The binder covers a surface of profilin, an actin-binding protein, where exposed β-strands lie between helices and hydrophobic patches mingle with charged side chains. The binder is a 65-residue miniprotein that lays two helices across this surface. All structures and binding effects described here are computed predictions, not measurements.

Target sequence: MAGWNAYIDNLMADGTCQDAAIVGYKDSPSVWAAVPGKTFVNITPAEVAVLVGKDRSSFFVNGLTLGGQKCSVIRDSLLQDGEFTMDLRTKSTGGAPTFNITVTMTAKTLVLLMGKEGVHGGMINKKCYEMASHLRRSQY

Starting binder: DREIEKKIMKIIIIIMQKLLQLLLKAYRKAEKNGEDSEPIYRAWDALDKAAFKVIEIYHERFDNQ

Structure prediction before any mutation:
Amino acid sequence: MAGWNAYIDNLMADGTCQDAAIVGYKDSPSVWAAVPGKTFVNITPAEVAVLVGKDRSSFFVNGLTLGGQKCSVIRDSLLQDGEFTMDLRTKSTGGAPTFNITVTMTAKTLVLLMGKEGVHGGMINKKCYEMASHLRRSQY
Amino acid sequence: DREIEKKIMKIIIIIMQKLLQLLLKAYRKAEKNGEDSEPIYRAWDALDKAAFKVIEIYHERFDNQ
């Protein structure tokens, strides 16, 4: 979907984020647009199923993956009406830096955003929430 | 007892998640109303970092895979 890359460009424009994706979660989940060569472009249908699944507690214990990247779930309101956000952080081995992630849900998509090192989760949450609100006003 | 510790840590994580949600809602309300949201943002950021540390300790201690 050629127009979806413009939304990725918008999310990436201020230099605070390192990865972004828009993912269809209905029927046959697929990545509609993502930053090429990064993590979210590799998101699988199984990973989408974990994100949108009815079980909202196991991933706090077990974590989850996004494009194969192991993540801890910090807060989940992804399925909560009026909020629709989920905050995560990448897991690190060997002292590598970790990054904040927000996932948000619209009528047809998930919007995912990963911050650069040192970028606060609140900023990532706000950016992702605002993009999802825009898409919801456009019926997406 | 290790199982009791595991259950207590799970409860703490759930409580922290609920507190994060309350702070997030307060932050959004302050932003929407043009109120001073910076103290709420700072509290949210601090709790987010603390919650991540607690979750990492839980995984290291009890998540043997």

Each round makes an edit to the binder and compares the result with the reference, the best design so far, which at first is the starting binder.

## Round 1: Asp63Glu

Asp63, in the binder's tail, only brushes profilin's Val61, Asn62 and Lys91. With Asp63Glu, the predicted grip on the target stays about as it was, and the reference stands. The longer glutamate forms a salt bridge with Lys91, but a charge pair on a loop, competing with water, may be worth little.

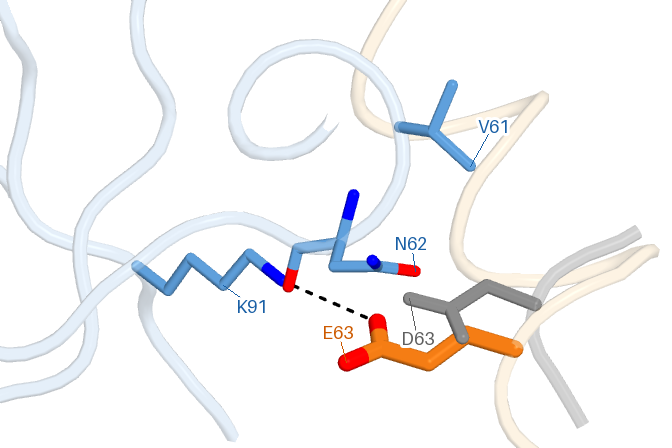
Asp63Glu near profilin's Val61, Asn62 and Lys91, with the old side chain gray, the new one orange and target residues blue. In every panel, a dashed line is a polar contact in that particular model; the discussion ignores those that don't recur across predictions.

## Round 2: Tyr27Asp

Tyr27, on the binder's first helix, grazes profilin's Lys126. Assuming the binder acquires Tyr27Asp, the complex is expected to be about as stable as before, so the edit is dropped. Asp27 makes a salt bridge with Lys126. The binder's Glu31 already pairs with that lysine, which may make another partner redundant.

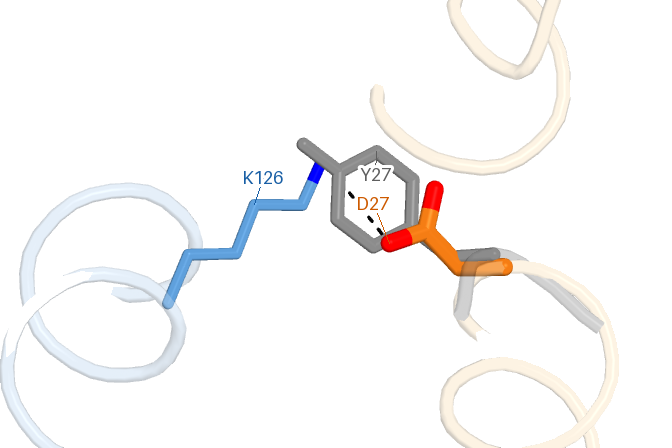
Tyr27Asp beside profilin's Lys126.

## Round 3: Asp48Ser

Asp48, on the second helix, sits close to another negative charge, profilin's Asp87. Swapping in Asp48Ser gives a stronger predicted binder, which becomes the reference. Serine makes only glancing contact with profilin's Ile74, so the gain probably comes from ending the repulsion. An edit can help without adding a bond.

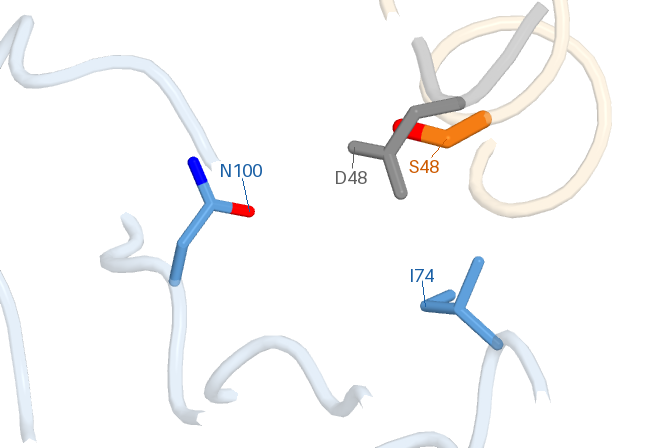
Asp48Ser with profilin's Ile74 and Asn100.

## Round 4: Leu24Ile

Leu24, on the first helix, rests against profilin's Arg75 and Glu83. Leu24Ile leaves the modelled grip much the same and is not kept. Isoleucine holds on to Arg75 but loses Glu83, suggesting that this site tolerates some change in hydrophobic shape.

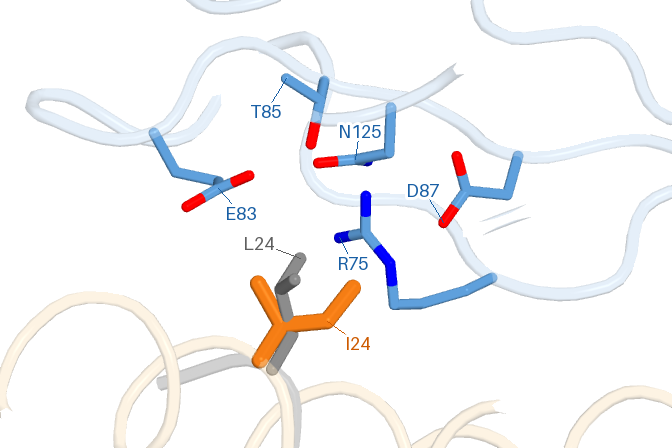
Leu24Ile among profilin's Arg75, Glu83, Thr85, Asp87 and Asn125.

## Round 5: Lys10Trp

Lys10, early in the first helix, leans on profilin's Val61. With Lys10Trp, the computed stability of the complex hardly changes, and the reference keeps lysine. The large ring spreads over profilin's Ser57, Phe60 and Val61, but contact at the rim may bury too little to matter.

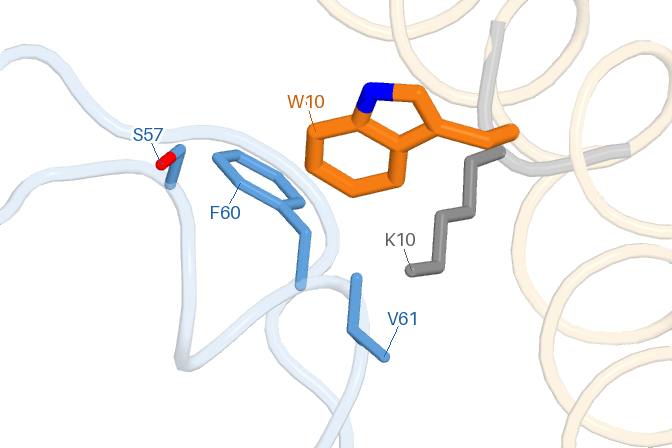
Lys10Trp by profilin's Ser57, Phe60 and Val61.

## Round 6: Arg28Tyr

Arg28, on the first helix, forms a salt bridge with profilin's Glu83, hydrogen-bonds to Asn125 and lies against Tyr129. Introducing Arg28Tyr makes a far weaker predicted binder, which is discarded. The model cannot place it reliably on the target. A rigid, neutral ring presumably cannot replace arginine's charge and hydrogen bonding.

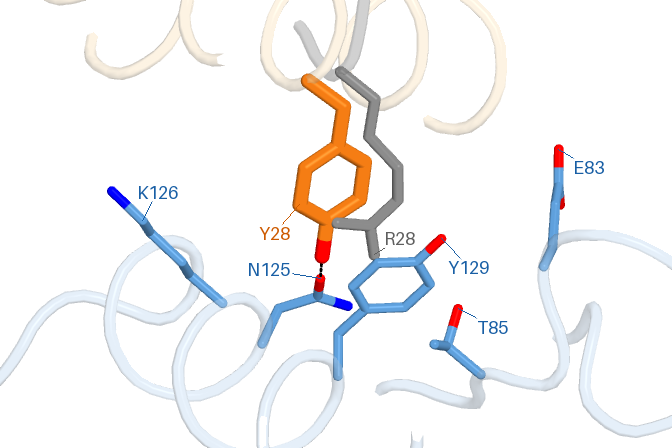
Arg28Tyr with profilin's Glu83, Asn125, Lys126 and Tyr129.

## Round 7: Glu31Pro

Glu31, late in the first helix, makes a salt bridge with profilin's Lys126. The binder is altered by Glu31Pro, and its predicted grip loosens, so glutamate stays. Proline finds no lasting contact, and the binder's distant His59 loses its hydrogen bond to Lys91. Proline both removes the charge and tends to disrupt helices, and either could be responsible.

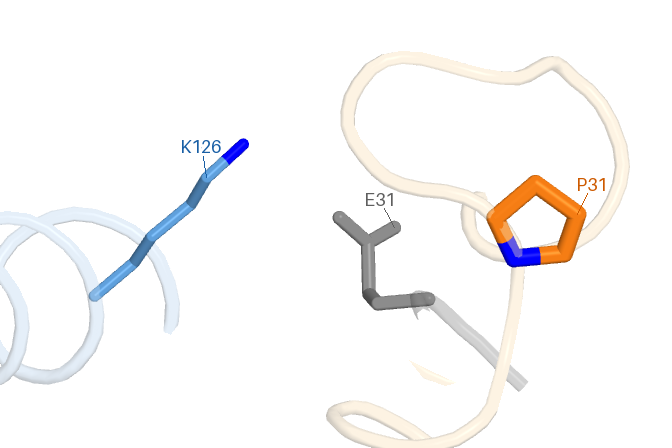
Glu31Pro opposite profilin's Lys126.

## Round 8: Leu20Tyr

Leu20, midway along the first helix, nestles against profilin's Ile74 and Arg75. If the binder acquires Leu20Tyr, the complex is predicted to be much less stable, and the edit is rejected. No trustworthy binding arrangement emerges. This central spot probably lacks room for a long ring with a polar tip.

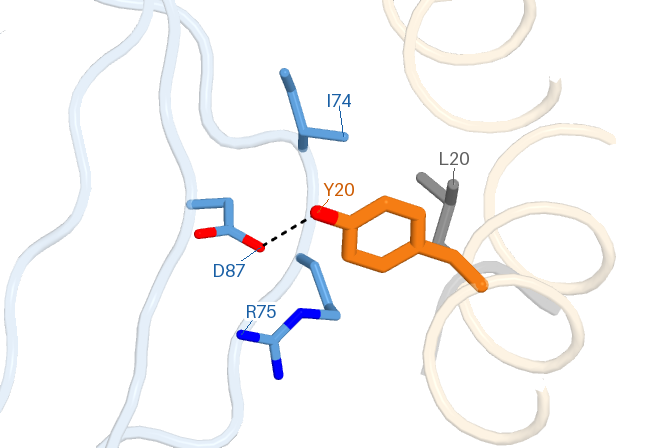
Leu20Tyr with profilin's Ile74, Arg75 and Asp87.

## Round 9: Tyr41Gln

Tyr41, on the second helix, lies against profilin's His120 and Gly122. Swapping in Tyr41Gln strengthens predicted binding, and this design becomes the reference. Glutamine still touches Gly122 and now hydrogen-bonds to its backbone, as does the binder's Asp45. Glycine leaves its backbone accessible, which likely suits a slim polar partner better than a ring.

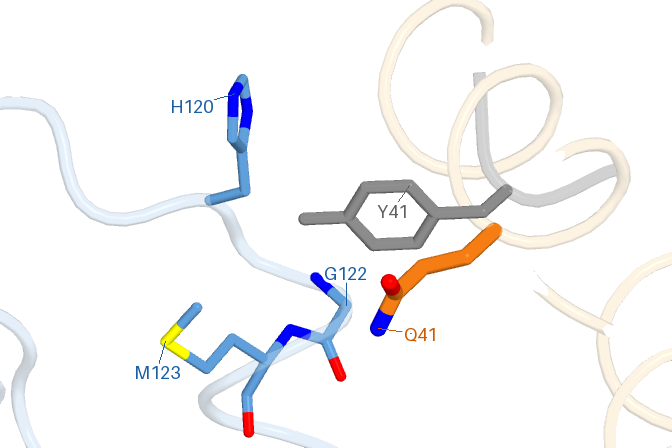
Tyr41Gln near profilin's His120, Gly122 and Met123.

## Round 10: Lys10Leu

The binder's Lys10 still touches profilin's Val61. Under Lys10Leu, the computed grip is essentially unchanged, and so is the reference. Leucine meets the same valine, apparently offering no more than the hydrocarbon stem of lysine does.

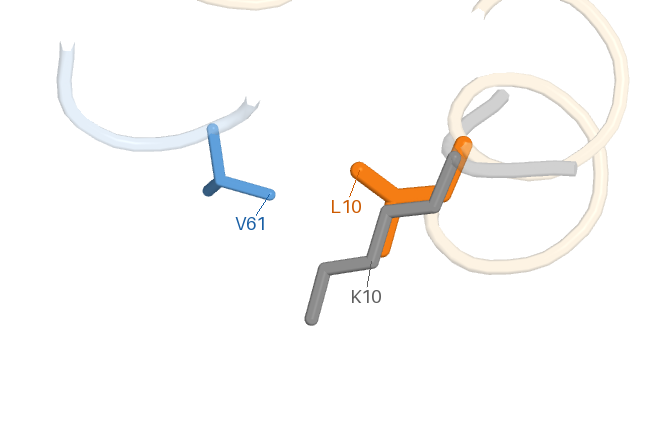
Lys10Leu beside profilin's Val61.

## Round 11: Phe52Met

Phe52, on the second helix, covers profilin's Ser72, Ile74, Arg89 and Thr98. Given Phe52Met, the modelled complex is less stable, so phenylalanine remains. Methionine keeps Arg89 and reaches Lys91 but leaves the other residues. Contacts shift elsewhere too, and the binder's Arg28 nears profilin's like-charged Arg75. A flexible chain seems to seat the helix less well than a flat ring.

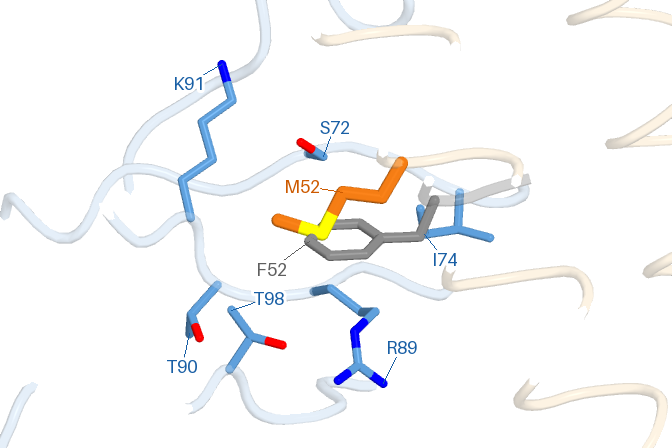
Phe52Met among profilin's Ser72, Ile74, Arg89, Lys91 and Thr98.

## Round 12: Arg28Glu

The binder's Arg28 links profilin's Glu83, Asn125 and Tyr129. Putting in Arg28Glu yields a far weaker predicted binder, and it is set aside. Its position on the target is uncertain. Reversing the charge would replace attraction to Glu83 with repulsion, and the shorter side chain would probably miss the other partners.

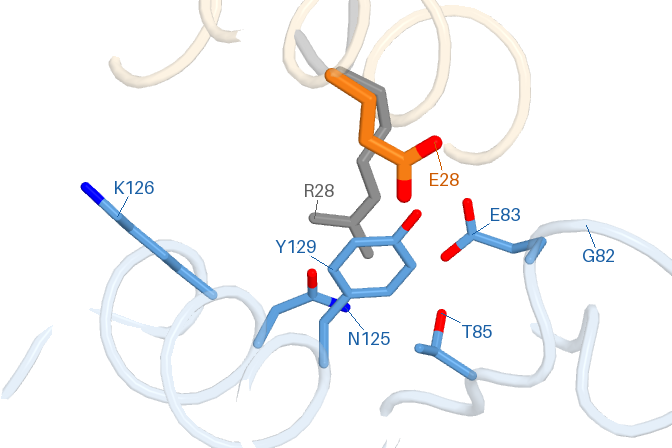
Arg28Glu, laid onto the reference's pose, with profilin's Glu83, Asn125, Lys126 and Tyr129.

## Round 13: Asp63Ser

In the current reference, the tail residue Asp63 has no persistent contact with profilin. Asp63Ser keeps the predicted grip about level and is not adopted. Serine finds no partner either. Together with the glutamate result, this suggests that the position contributes little.

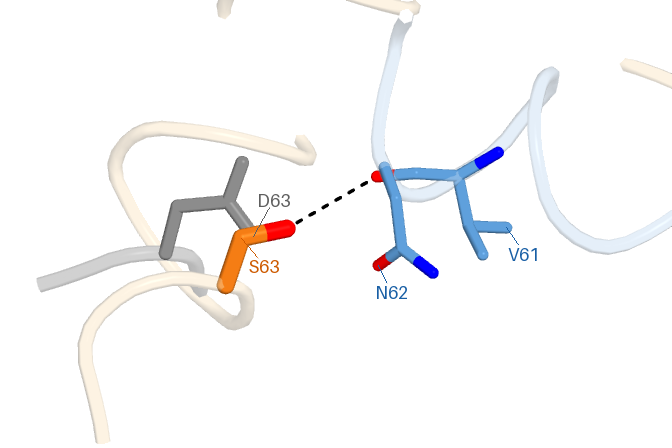
Asp63Ser near profilin's Val61 and Asn62.

## Round 14: Arg28Lys

The binder's Arg28 pairs with profilin's Glu83 while also engaging Asn125 and Tyr129. Assuming the binder acquires Arg28Lys, the complex is expected to be far less stable, so arginine stays. Lysine preserves the salt bridge but loses both other contacts. Charge alone appears insufficient: arginine's flat guanidinium group can serve several partners at once, which none of the replacements tried is seen to do.

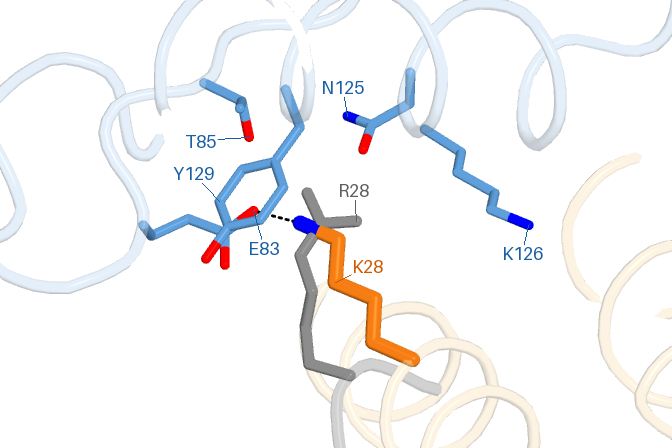
Arg28Lys with profilin's Glu83, Asn125, Lys126 and Tyr129.

## Round 15: Trp44Tyr

Trp44, on the second helix, presses against profilin's Asp87, Gly121 and Gly122. Swapping in Trp44Tyr improves predicted binding, and the edit joins the reference. Tyrosine hydrogen-bonds to Arg75 and Asp87 while touching Arg75 and Gly122. Its hydroxyl can both donate and accept hydrogen bonds, which plausibly suits these oppositely charged neighbors.

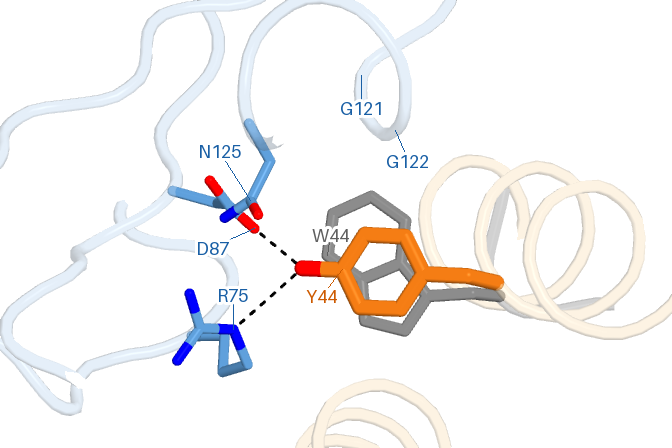
Trp44Tyr among profilin's Arg75, Asp87, Gly121, Gly122 and Asn125.

## Round 16: Lys10Gly

The binder's Lys10 now only skims profilin's Val61. After Lys10Gly, the modelled grip is about what it was, and the reference stands. Glycine has no stable contact with the target. That the side chain can be removed outright suggests it carries little load.

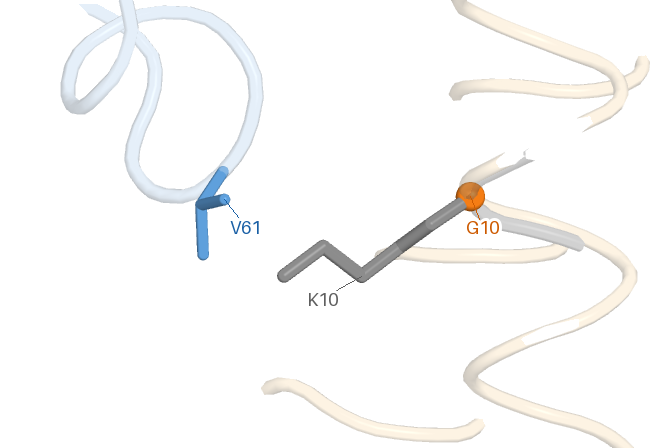
Lys10Gly opposite profilin's Val61.

## Round 17: Gln17Asp

Gln17, on the first helix, rests on profilin's Phe60. With Gln17Asp, the complex is predicted to be more stable, making this the new reference. Aspartate keeps Phe60 and adds a hydrogen bond to the backbone of Asp76. The binder's Ile13 and Lys10 settle against Phe60 and Val61 respectively, although Tyr44 loses Gly122 and Ile55 loses Ile74. The shorter side chain may let this end of the helix sit closer.

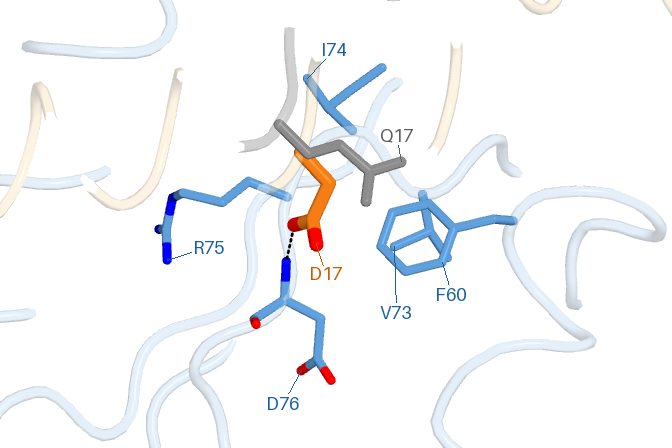
Gln17Asp with profilin's Phe60, Ile74, Arg75 and Asp76.

## Round 18: Phe52Ile

The binder's Phe52 spans profilin's Ser72, Ile74, Arg89 and Thr98. Substituting Phe52Ile leaves a much weaker predicted binder, which is not carried forward. Isoleucine reaches only Ile74 and Arg89, and the binder's Gln41 loses its hydrogen bond to Gly122. As with methionine, hydrophobicity seems inadequate without the ring's breadth.

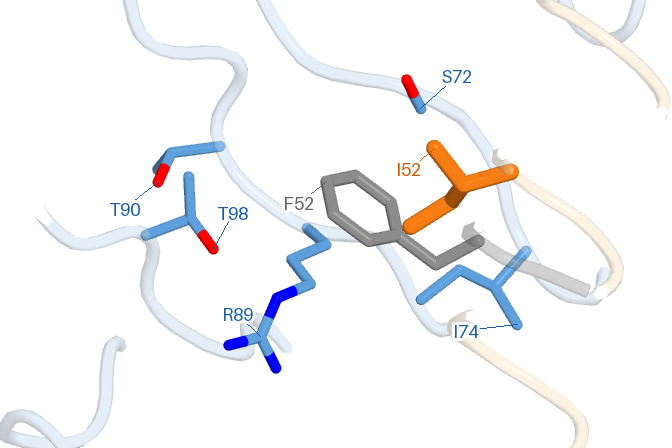
Phe52Ile among profilin's Ser72, Ile74, Arg89 and Thr98.

## Round 19: Lys10Gln

The binder's Lys10 is back against profilin's Val61. Lys10Gln has no appreciable effect on the predicted grip, so lysine is retained. Glutamine makes the same contact. Aromatic, aliphatic, polar and absent side chains all fare alike here, as expected of a peripheral position.

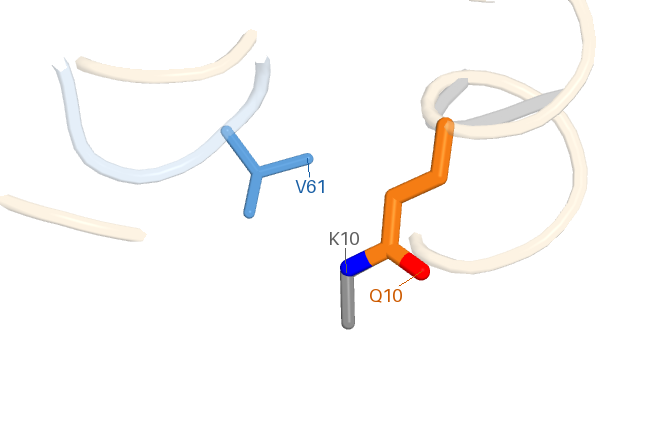
Lys10Gln beside profilin's Val61.

## What profilin wants from a binder

The best design carries Gln17Asp + Tyr41Gln + Trp44Tyr + Asp48Ser. It is predicted to bind far better than the starting binder, with a confidently modelled interface.

Final binder: DREIEKKIMKIIIIIMDKLLQLLLKAYRKAEKNGEDSEPIQRAYDALSKAAFKVIEIYHERFDNQ

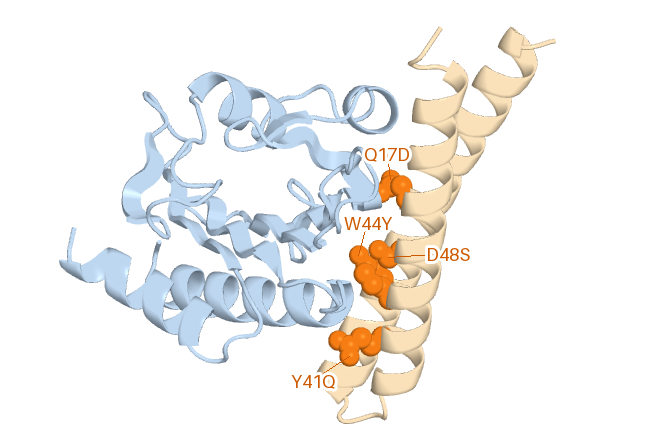
The final complex, with profilin pale blue, the binder pale orange and the side chains that differ from the start as orange spheres.

The predictions favor keeping the binder's main anchors: arginine at 28 for profilin's Glu83, Asn125 and Tyr129, phenylalanine at 52 for the patch around Ile74 and Arg89, and leucine at 20 against Ile74 and Arg75. Glutamate at 31, facing Lys126, is also worth keeping.

Around these anchors, they favor polar groups matched to their neighbors: aspartate at 17 and glutamine at 41 for the target's backbone at Asp76 and Gly122, tyrosine at 44 for Arg75 and Asp87, and a small neutral residue such as serine at 48.

They disfavor a negative charge at 48 near profilin's Asp87, a bulky ring at 20, proline at 31, loss of the ring at 52 and even a conservative replacement at 28. Binder positions 10, 24, 27 and 63 tolerate the edits tried, but extra packing or salt bridges at the rim bring no clear predicted gain.